The target was human lysosomal thioesterase PPT2: SYKPVIVVHGLFDSSYSFRHLLEYINETHPGTVVTVLDLFDGRESLRPLWEQVQGFREAVVPIMAKAPQGVHLICYSQGGLVCRALLSVMDDHNVDSFISLSSPQMGQYGDTDYLKWLFPTSMRSNLYRICYSPWGQEFSICNYWHDPHHDDLYLNASSFLALINGERDHPNATVWRKNFLRVGHLVLIGGPDDGVITPWQSSFFGFYDANETVLEMEEQLVYLRDSFGLKTLLARGAIVRCPMAGISHTAWHSNRTLYETCIEPWLS

The starting antibody Fv, numbered sequentially along each chain, was: VH: QVQLVQSGAEVKKPGSSVKVSCKASGGTFSNYAISWVRQAPGQGLEYLGYIIPIYGTANYNEKFKGRVTITADKSTSTAYMELSSLRSEDTAVYYCARGSKYYDWTPYYMDVWGQGTMVTVSS VL: DVVMTQSPLSLPVTLGQPASISCRSSQSLVHSDGNTYLYWFQQRPGQSPRRLIYKVSNRDSGVPDRFSGSGSGTDFTLKISRVEAEDVGVYYCMQGTYWPPTFGQGTKLEIK

In silico complex, binder last:
């Protein structure tokens, strides 16, 4: 029998978006119990990410309790950040595969239709003024906004991303690292045609330097310092990188080739 | 300087398959996207798909999904494109082309091209 | 798929005279990162394609400065300031902003 799968959705999203993914899992892993968490749907996905982490934590506890052999997480877009924080705060999680499906793991620095809809007069060059304020940090989008030209503001103001990355001191950082390292595999999925995640390499823990040149995971300070366990996971052979071109942001969970190549092998 | 050298011309019957090779020399191979493009006689260029050899990830133009398979062998620095259920319309020169490294792949499509492989499908 | 439309499809040019090739896309090629992934390729008779221009206006290494690219959004142009005999061939525009990459029909440049 297969381990249960828990699915966590992204910004302005709901459980319906995953109907094709559920179909693929049923075809290749019949009998697998799949739970798509129906929390913080639509506009509720704008709530602060720590609030979302708490709610999702409460939802996953009974699922994990019923599956002592372990579970898998498939976490899409913003949901991948929720899941990474979840793995850090839970000292008793039993996650084998954490599958991060085009998630802005090192942050977001891109003008998108979502941001234009929410902040219609702003551009990526000036969103730091909104996002790095106490008011801005009450929106999930700003919790992972990462302006490479205002790194000092990011480090001081980010209530979420800078903390879970270990970029700002936190009394629980050592415990969070220990908890995160209990994951069996970290599967990173994304690609250049995503169109929303900017840079798209954020899904692989890459990000811009001050000149907007993308530095890959192994060049990031958080990796080099092993702030939350990336270097340890890579050395252990636990990080799987699965880049795929030709997939737009809303299509990651409805592409059969992506599923077969990047997801299916990790759903033991 | 990297060079891409492809396998020789092939004549095939309808319904069969063909596998074209593309060997890289004089440079690195495994962490670059290798694209395949074809050109029917007297016609324009048509993109088939790509592979990133280090990760084995491939994707295909929807027009060819189910008939084309793109693979790679890192130990020999060789990419392969296999087209099945051949039709006369598949008669074309097939090119491989290398882009940028996988992590900056989009901005720099197909800067180095192979010499092309003529595939003729006739009964 | 994004449709790329070139004009003219046939371009006879006198040696030493300028040439201009137009390429139009069915939708804006501006990527979410602010770049425009529009490319120009040259295919001389009997040869493989060769990339000339990347990201609208950047010449590849070894491409003569008589070639220049321009444009924005949906409308792009390749110019040759003084056509030489070696410029004979077919020119293709290509977009890389949206999957799959798509090419224009080609413009055959001939010396007259």
């Amino acid at each position: 029998s297969y381990k249960p799968v828990i699915v966590v959705h992204g910004l302005f999203d709901s459980s319906y978006s995953f109907r094709h993914l559920l179909e693929y899992i049923n075809e290749t892993h019949p009998g697998t119990v799949v739970t798509v968490l129906d929390l913080f749907d639509g506009r509720e996905s704008l709530r602060p990410l720590w609030e979302q982490v708490q709610g999702f934590r409460e939802a996953v506890v009974p699922i994990m309790a019923k599956a002592p052999q372990g579970v898998h997480l498939i976490c899409y877009s913003q949901g991948g950040l929720v899941c990474r924080a979840l793995l850090s705060v839970m000292d008793d999680h039993n996650v084998d595969s954490f599958i991060s499906l085009s998630s802005p793991q090192m942050g977001q620095y891109g003008d998108t239709d979502y941001l234009k809809w929410l902040f219609p007069t702003s551009m990526r060059s000036n969103l730091y003024r909104i996002c790095y304020s106490p008011w801005g940090q009450e929106f999930s989008i700003c919790n992972y906004w990462h302006d490479p030209h205002h790194d000092d503001l990011y480090l001081n103001a980010s209530s979420f991303l800078a903390l879970i990355n270990g970029e700002r001191d936190h009394p629980n950082a050592t415990v969070w690292r220990k908890n995160f390292l209990r994951v069996g595999h970290l599967v990173l999925i994304g690609g250049p045609d995503d169109g929303v995640i900017t840079p798209w390499q954020s899904s692989f823990f890459g990000f811009y330097d001050a000149n907007e040149t993308v530095l890959e995971m192994e060049e990031q300070l958080v990796y080099l310092r092993d702030s939350f366990g990336l270097k340890t996971l890579l050395a252990r052979g636990a990080i799987v990188r699965c880049p795929m071109a030709g997939i737009s942001h809303t299509a990651w969970h409805s592409n059969r080739t992506l599923y077969e190549t990047c997801i299916e092998p990790w759903l033991s | 300087q990297v060079q891409l050298v492809q396998s020789g011309a092939e004549v095939k019957k309808p319904g069969s398959s063909v596998k074209v090779s593309c060997k890289a020399s004089g440079g690195t191979f495994s962490n670059y996207a290798i694209s395949w493009v074809r050109q029917a006689p007297g016609q324009g260029l048509e993109y088939l798909g790509y592979i990133i050899p280090i990760y084995g990830t491939a994707n295909y133009n929807e027009k060819f999904k189910g008939r084309v398979t793109i693979t790679a062998d890192k130990s020999t620095s060789t990419a392969y494109m296999e087209l099945s259920s051949l039709r006369s319309e598949d008669t074309a020169v097939y090119y491989c082309a290398r882009g940028s490294k996988y992590y900056d792949w989009t901005p720099y499509y197909m800067d180095v091209w192979g010499q092309g492989t003529m595939v003729t499908v006739s009964s | 798929d994004v449709v790329m439309t070139q004009s003219p499809l046939s371009l006879p040019v006198t040696l030493g005279q300028p040439a201009s090739i137009s390429c139009r896309s069915s939708q804006s090629l501006v990527h979410s990162d602010g770049n425009t992934y529009l490319y120009w390729f040259q295919q001389r008779p009997g040869q493989s394609p060769r990339r000339l221009i990347y990201k609208v206006s950047n010449r590849d290494s070894g491409v003569p400065d008589r070639f220049s690219g321009s444009g924005s959004g949906t409308d792009f142009t390749l110019k040759i300031s003084r056509v030489e005999a070696e410029d004979v061939g077919v020119y293709y525009c290509m977009q890389g902003t949206y999957w799959p990459p798509t090419f224009g029909q080609g413009t055959k440049l001939e010396i007259k």

All structures and binding outcomes here were predicted from modeled complexes, not measured.

The first design combined VH Y102->W and Y103->F in CDR-H3 and was predicted to improve binding greatly. The starting Fv had no reliable placement, whereas W102 now lay against target W200, F204, R241 and P243. F103 rested on target E216 and hydrogen-bonded through its backbone to Q201. The larger indole plausibly suited this partly aromatic patch, though neither edit was tested alone. This design became the incumbent.

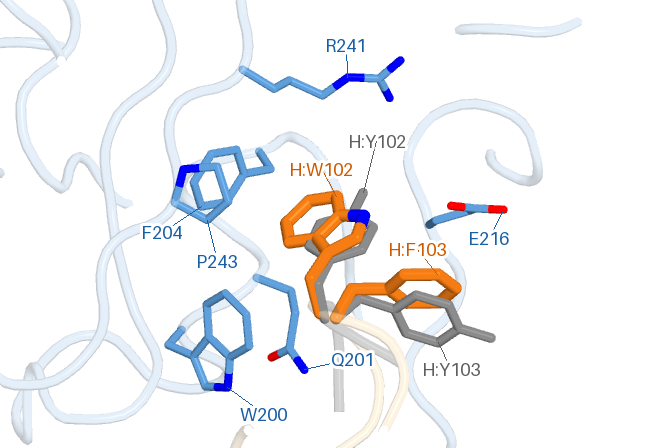
VH Y102->W and Y103->F beside target W200, Q201, F204, E216, R241 and P243, with old side chains gray, new ones orange and target residues blue. The close-ups each come from a single predicted structure, whose polar contacts are dashed; the description keeps to bonds found in a majority of the models.

With VH W102->Y and W105->S, the next design scored far below the incumbent and was dropped. The packing of W102 and the faint contact between W105 and target W200 gave way to an uncertain placement. Losing either indole could have been responsible.

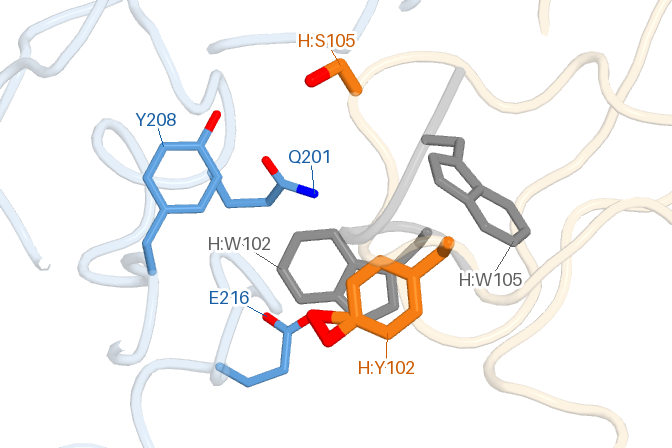
VH W102->Y and W105->S with target Q201, Y208 and E216, the old binder overlaid on the new pose.

Pairing VH W102->Y with VH N31->R in CDR-H1 made the Fv far less likely to bind, by the model. N31 had made no lasting contact, yet the complex again became ill-defined. The shared edit suggested that tyrosine could not replace tryptophan at VH 102, and the incumbent stood.

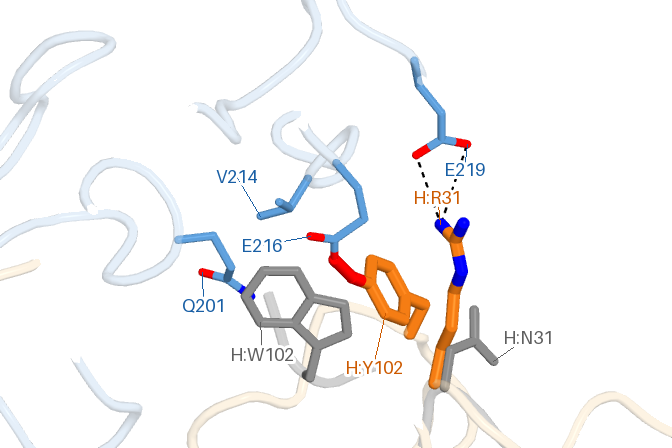
VH W102->Y and N31->R with target Q201, V214, E216 and E219, the old binder overlaid on the new pose.

VH I54->D in CDR-H2, together with VH W105->S, was predicted to stabilize the complex. Position 54 engaged the target in neither form, but S105 made a backbone hydrogen bond to target W200, which the tryptophan had only grazed. VH N59 gained packing on target A245 and VL W99 a backbone hydrogen bond to target D193, while VH T57 lost its packing on target P243. The smaller residue may have let CDR-H3 settle closer. Both edits were carried forward.

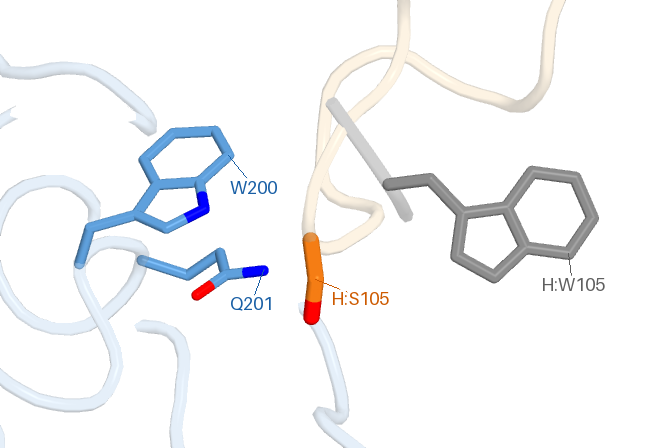
VH W105->S beside target W200 and Q201.

A design carrying VH D54->E, S100->R and K101->S was predicted to impair binding severely and was set aside. None of the replaced residues had held a steady contact, so lost contacts did not explain why the model could no longer place the Fv. Moving bulk and charge within CDR-H3 may have disturbed neighboring W102.

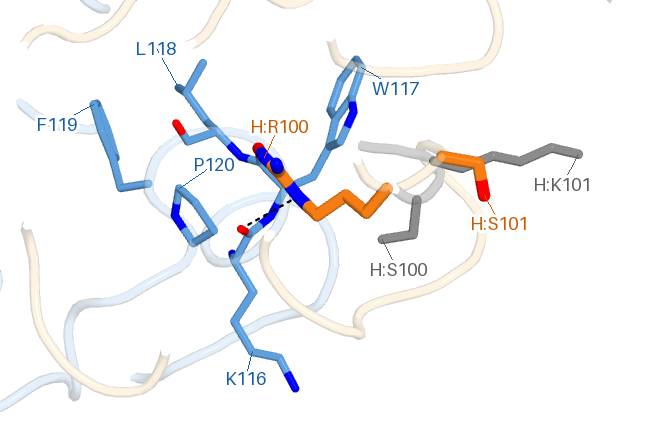
VH S100->R and K101->S with target K116, W117, L118, F119 and P120, the old binder overlaid on the new pose.

VH D54->E with VH N59->H gave a design that was probably less likely to bind, by the model. E54 stayed clear of the target. In CDR-H2, H59 kept the hydrogen bond to the target A245 backbone but packed against M244 and G246 instead of A245. The backbone bonds of VH S105 and VL W99 disappeared, as did the packing of VH P107 on target P192, perhaps because the ring shifted the Fv. Neither edit was kept.

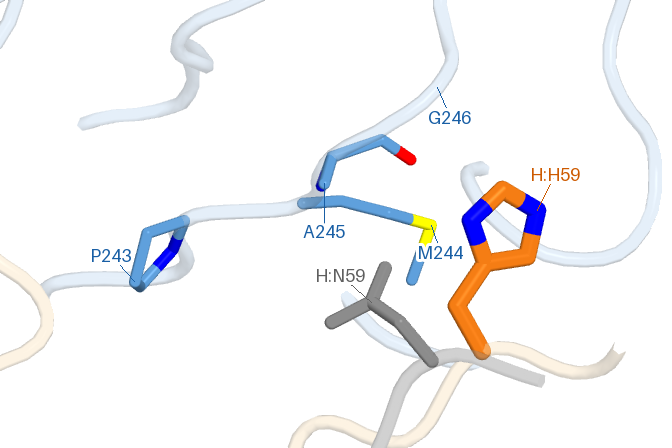
VH N59->H beside target P243, M244, A245 and G246.

Combining VH D54->E and D104->G was predicted to destabilize the complex greatly, so the incumbent remained. D104 had only brushed target W200 and Q201, and neither new residue made a steady contact, but VH W102 lost its packing on target R241. Glycine may have loosened a CDR-H3 conformation that aspartate supported.

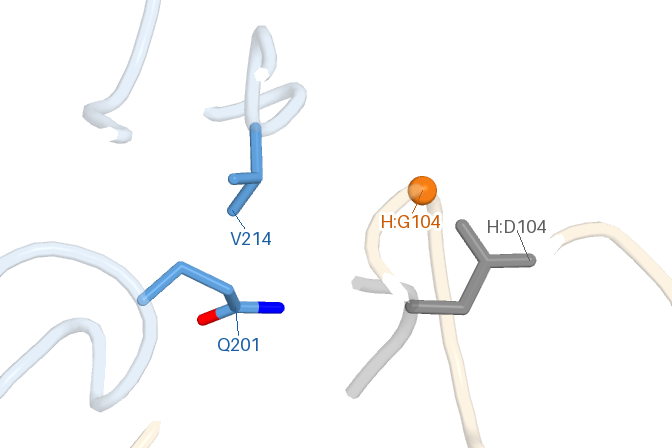
VH D104->G with target Q201 and V214.

The design with VH D54->E and A58->S scored about level with the incumbent and was not adopted. In CDR-H2, S58 gained a glancing contact with target M244 and T57 regained packing on target P243. Against this, VH N59 lost packing on target A245, and VH S105 and VL W99 lost their backbone bonds. E54 thus appeared tolerable, which implicated its partner edits in the earlier setbacks.

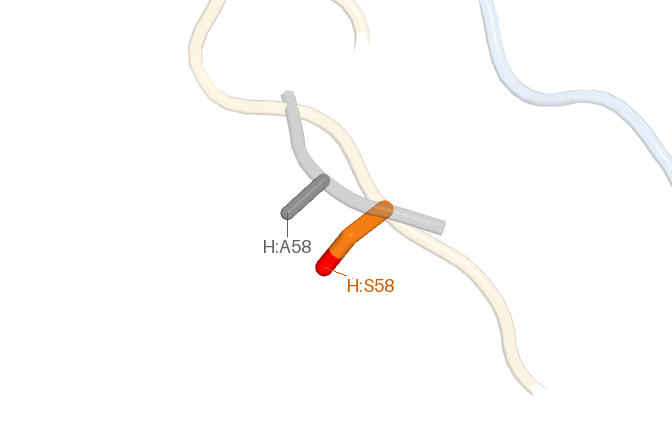
VH A58->S, with no target residue near enough to be drawn.

VH D54->E and N59->S left predicted binding essentially unchanged. Like asparagine, serine lay against target A245 and hydrogen-bonded to its backbone, while VL W99 added packing on target D193. A small polar side chain seemed sufficient at VH 59. The incumbent was retained.

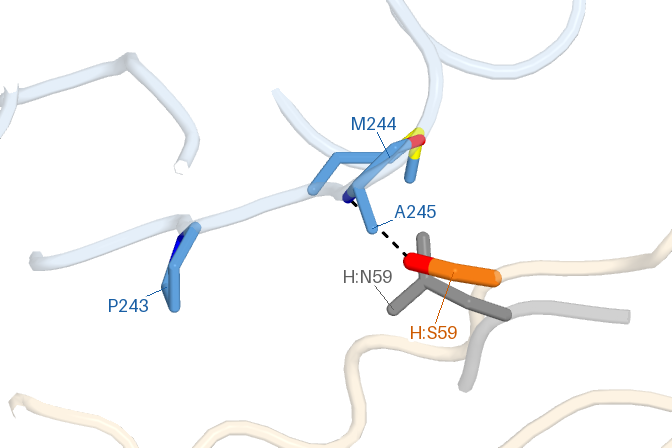
VH N59->S beside target P243, M244 and A245.

Next, VH Y50->I in CDR-H2 and VL D33->T in CDR-L1 were predicted to improve binding. I50 preserved the packing on target A245. D33 had merely skirted target R124, T198 and Y208, whereas T33 made a backbone hydrogen bond to R124 and nestled against T198. VH T57 gained packing on target P243 and M244, and VH N59 traded packing on target A245 for a bond to the G246 backbone, although VH W102 slipped from target F204 and R241. The slimmer isoleucine and neutral threonine may have eased the approach of both loops. The pair entered the incumbent.

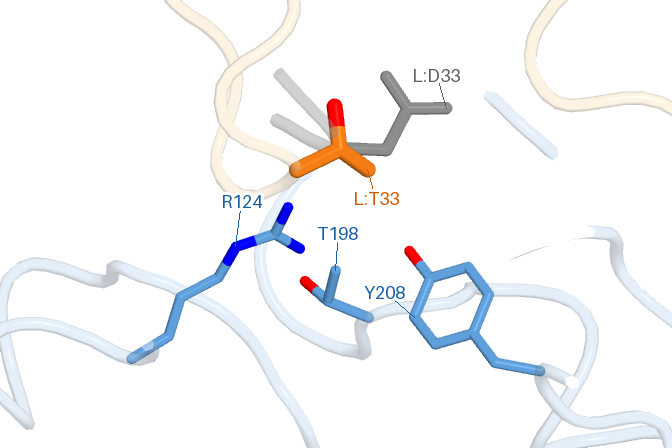
VL D33->T beside target R124, T198 and Y208.

With VH I50->Y and D104->N, the design scored far below the incumbent and was discarded. No dependable pose remained in which to follow the packing on target A245 or the light contacts with W200 and Q201. Since Y50 had been compatible with a defined complex before, suspicion fell on position 104, where even a similarly shaped amide apparently could not replace the carboxylate.

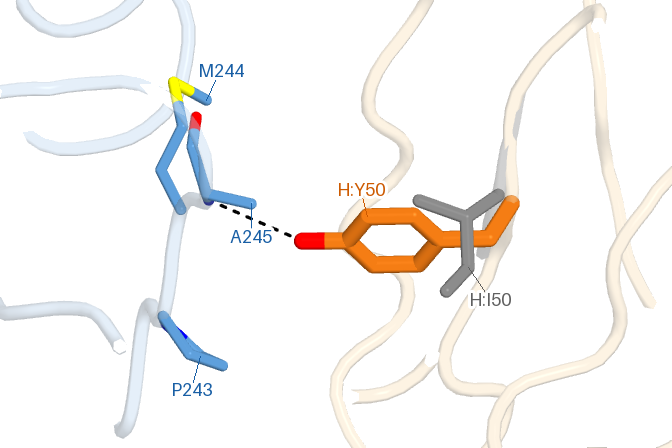
VH I50->Y with target P243, M244 and A245, the old binder overlaid on the new pose.

VH A33->Y, VH D54->E and VL H31->R together made the Fv more likely to bind, by the model. In CDR-L1, H31 had scarcely reached target G195, but the longer, positively charged arginine formed a salt bridge with target D193. Y33 in CDR-H1 newly grazed target P192 and A245, and E54 remained unengaged. VH W102 recovered target F204 and R241, and VH F103 added target L215. Meanwhile VL S32 and T33 lost packing on target T198, and S32 lost a backbone bond with target D111. The salt bridge was a plausible cause of the gain, though it was not isolated. All three edits were kept.

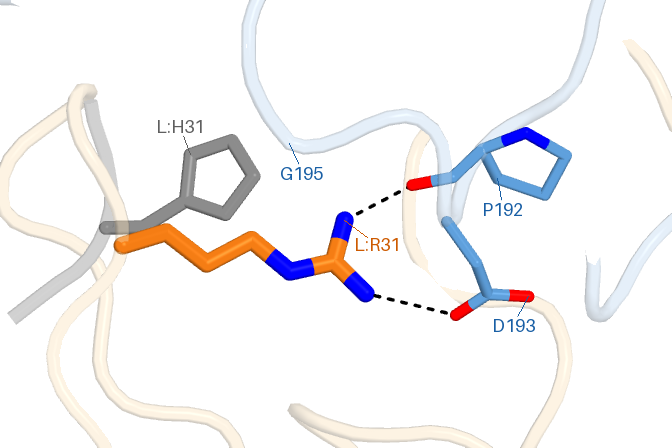
VL H31->R beside target P192, D193 and G195.

A design with VH N31->T, VH G56->S and VL S32->Y scored about the same as the incumbent, which stayed. VH 31 still lacked a steady contact, and VH 56 still skimmed target T261. VL Y32 exchanged serine's hydrogen bond to target T198 for packing on G195. VH T57 picked up target C242 while VH N59 lost its bond to target G246, so gains and losses may have canceled.

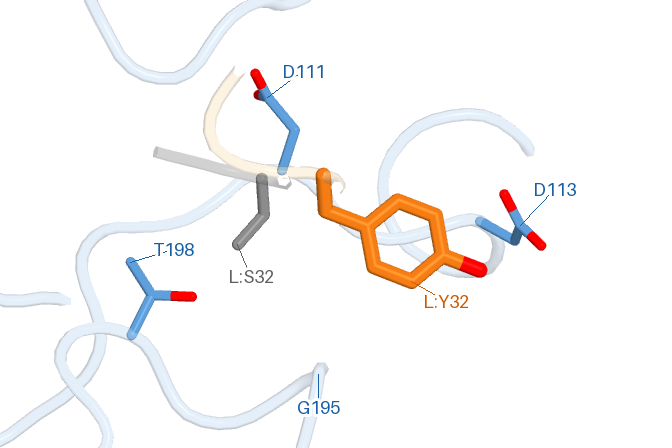
VL S32->Y beside target D111, D113, G195 and T198.

VH I50->Y, VL T33->D and VL P101->R were predicted to destabilize the complex slightly. Y50 added a hydrogen bond to the target A245 backbone, D33 kept the backbone bond to target R124, and R101 in CDR-L3 formed a salt bridge with target D193 where proline had made no lasting contact. Despite these and other gains, VH S105 lost its hydrogen bonds to target W200 and Q201, and VH N59 its bond to target G246. The new interactions apparently did not repay those displaced, and the edits were dropped.

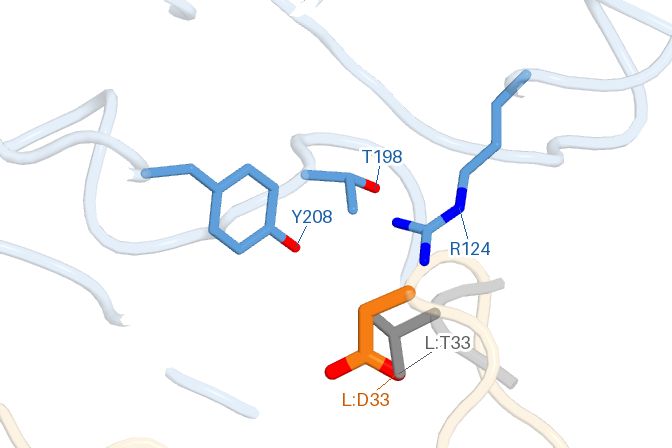
VL T33->D beside target R124, T198 and Y208.

The single edit VL V30->L made no appreciable difference to predicted binding and was not retained. Neither side chain at this CDR-L1 position engaged the target. Elsewhere, VH T57 gained packing on target C242 and T261, while VL S32 lost its hydrogen bond to target T198.

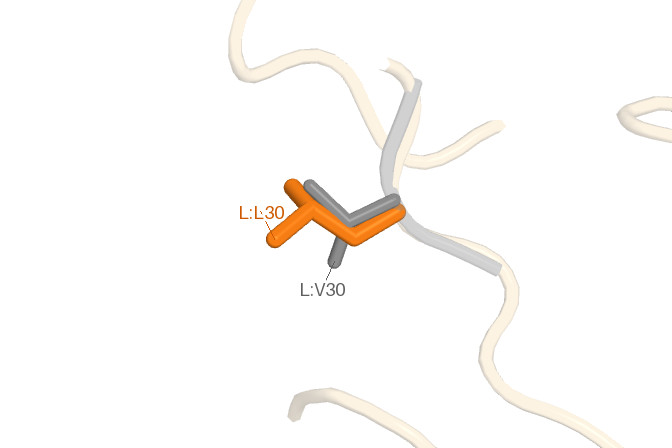
VL V30->L, with no target residue near enough to be drawn.

With VH N31->S and VL S32->Y, the Fv was about as likely to bind as the incumbent, by the model. VH 31 again stayed out of contact. VL Y32 replaced the hydrogen bond to target T198 with packing on G195 and T198 and a bond to the I197 backbone, and VH Y33 and T57 gained packing on target A245 and T261, respectively. The richer contacts brought no evident advantage, and neither edit was adopted.

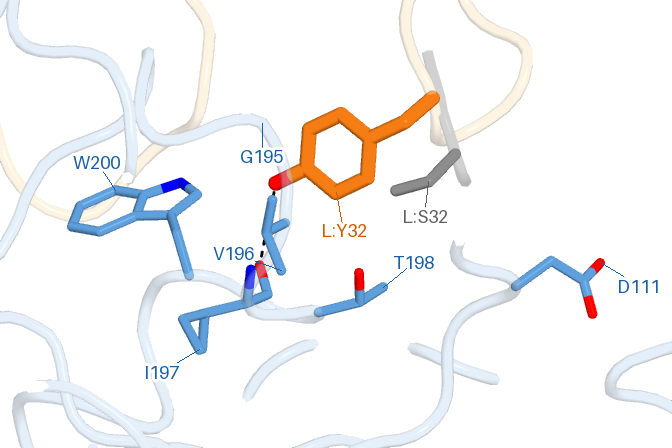
VL S32->Y beside target D111, G195, V196, I197, T198 and W200.

The best design overall was the twelfth, which scored far above the start. It carried VH A33->Y, Y50->I, I54->E, Y102->W, Y103->F and W105->S, with VL H31->R and D33->T: VH: QVQLVQSGAEVKKPGSSVKVSCKASGGTFSNYYISWVRQAPGQGLEYLGIIIPEYGTANYNEKFKGRVTITADKSTSTAYMELSSLRSEDTAVYYCARGSKWFDSTPYYMDVWGQGTMVTVSS VL: DVVMTQSPLSLPVTLGQPASISCRSSQSLVRSTGNTYLYWFQQRPGQSPRRLIYKVSNRDSGVPDRFSGSGSGTDFTLKISRVEAEDVGVYYCMQGTYWPPTFGQGTKLEIK

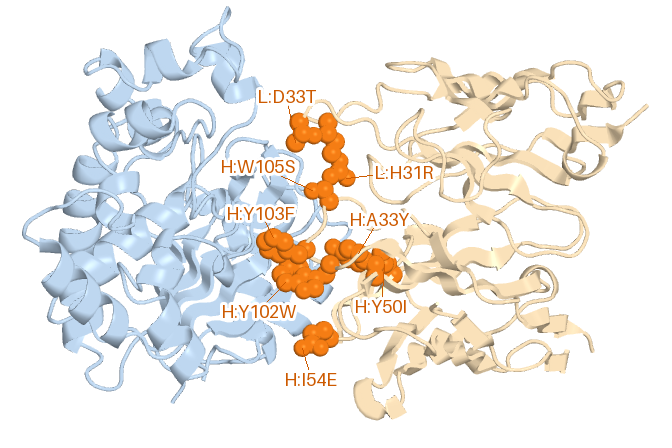
The whole final complex, with the target pale blue, the binder pale orange and side chains that differ from the start as orange spheres.

Against PPT2, the predictions favored an aromatic anchor in CDR-H3: tryptophan at VH 102 on target W200, F204, R241 and P243, accompanied by phenylalanine at VH 103 on target Q201 and V214 to E216. Beside these they favored aspartate at VH 104, despite its sparse contacts, and a small serine at VH 105 bonding to target W200 and Q201. Along target R241 to G246, the preferred CDR-H2 supplied packing from I50, I52, Y55 and T57, with a small polar residue at 59 to meet the target backbone. In VL, the favored combinations included arginine at 31 opposite target D193 and threonine at 33 near target R124, although neither was tested alone.

VH 54 accepted either acidic residue, and VH 31, VL 30 and VL 32 allowed some variation. The predictions disfavored designs with tyrosine at VH 102, glycine or asparagine at VH 104, or rearranged charge at VH 100 and 101, and probably those with histidine at VH 59. Added contacts alone did not ensure better predicted binding, particularly when the hydrogen bonds of CDR-H3 were lost in exchange.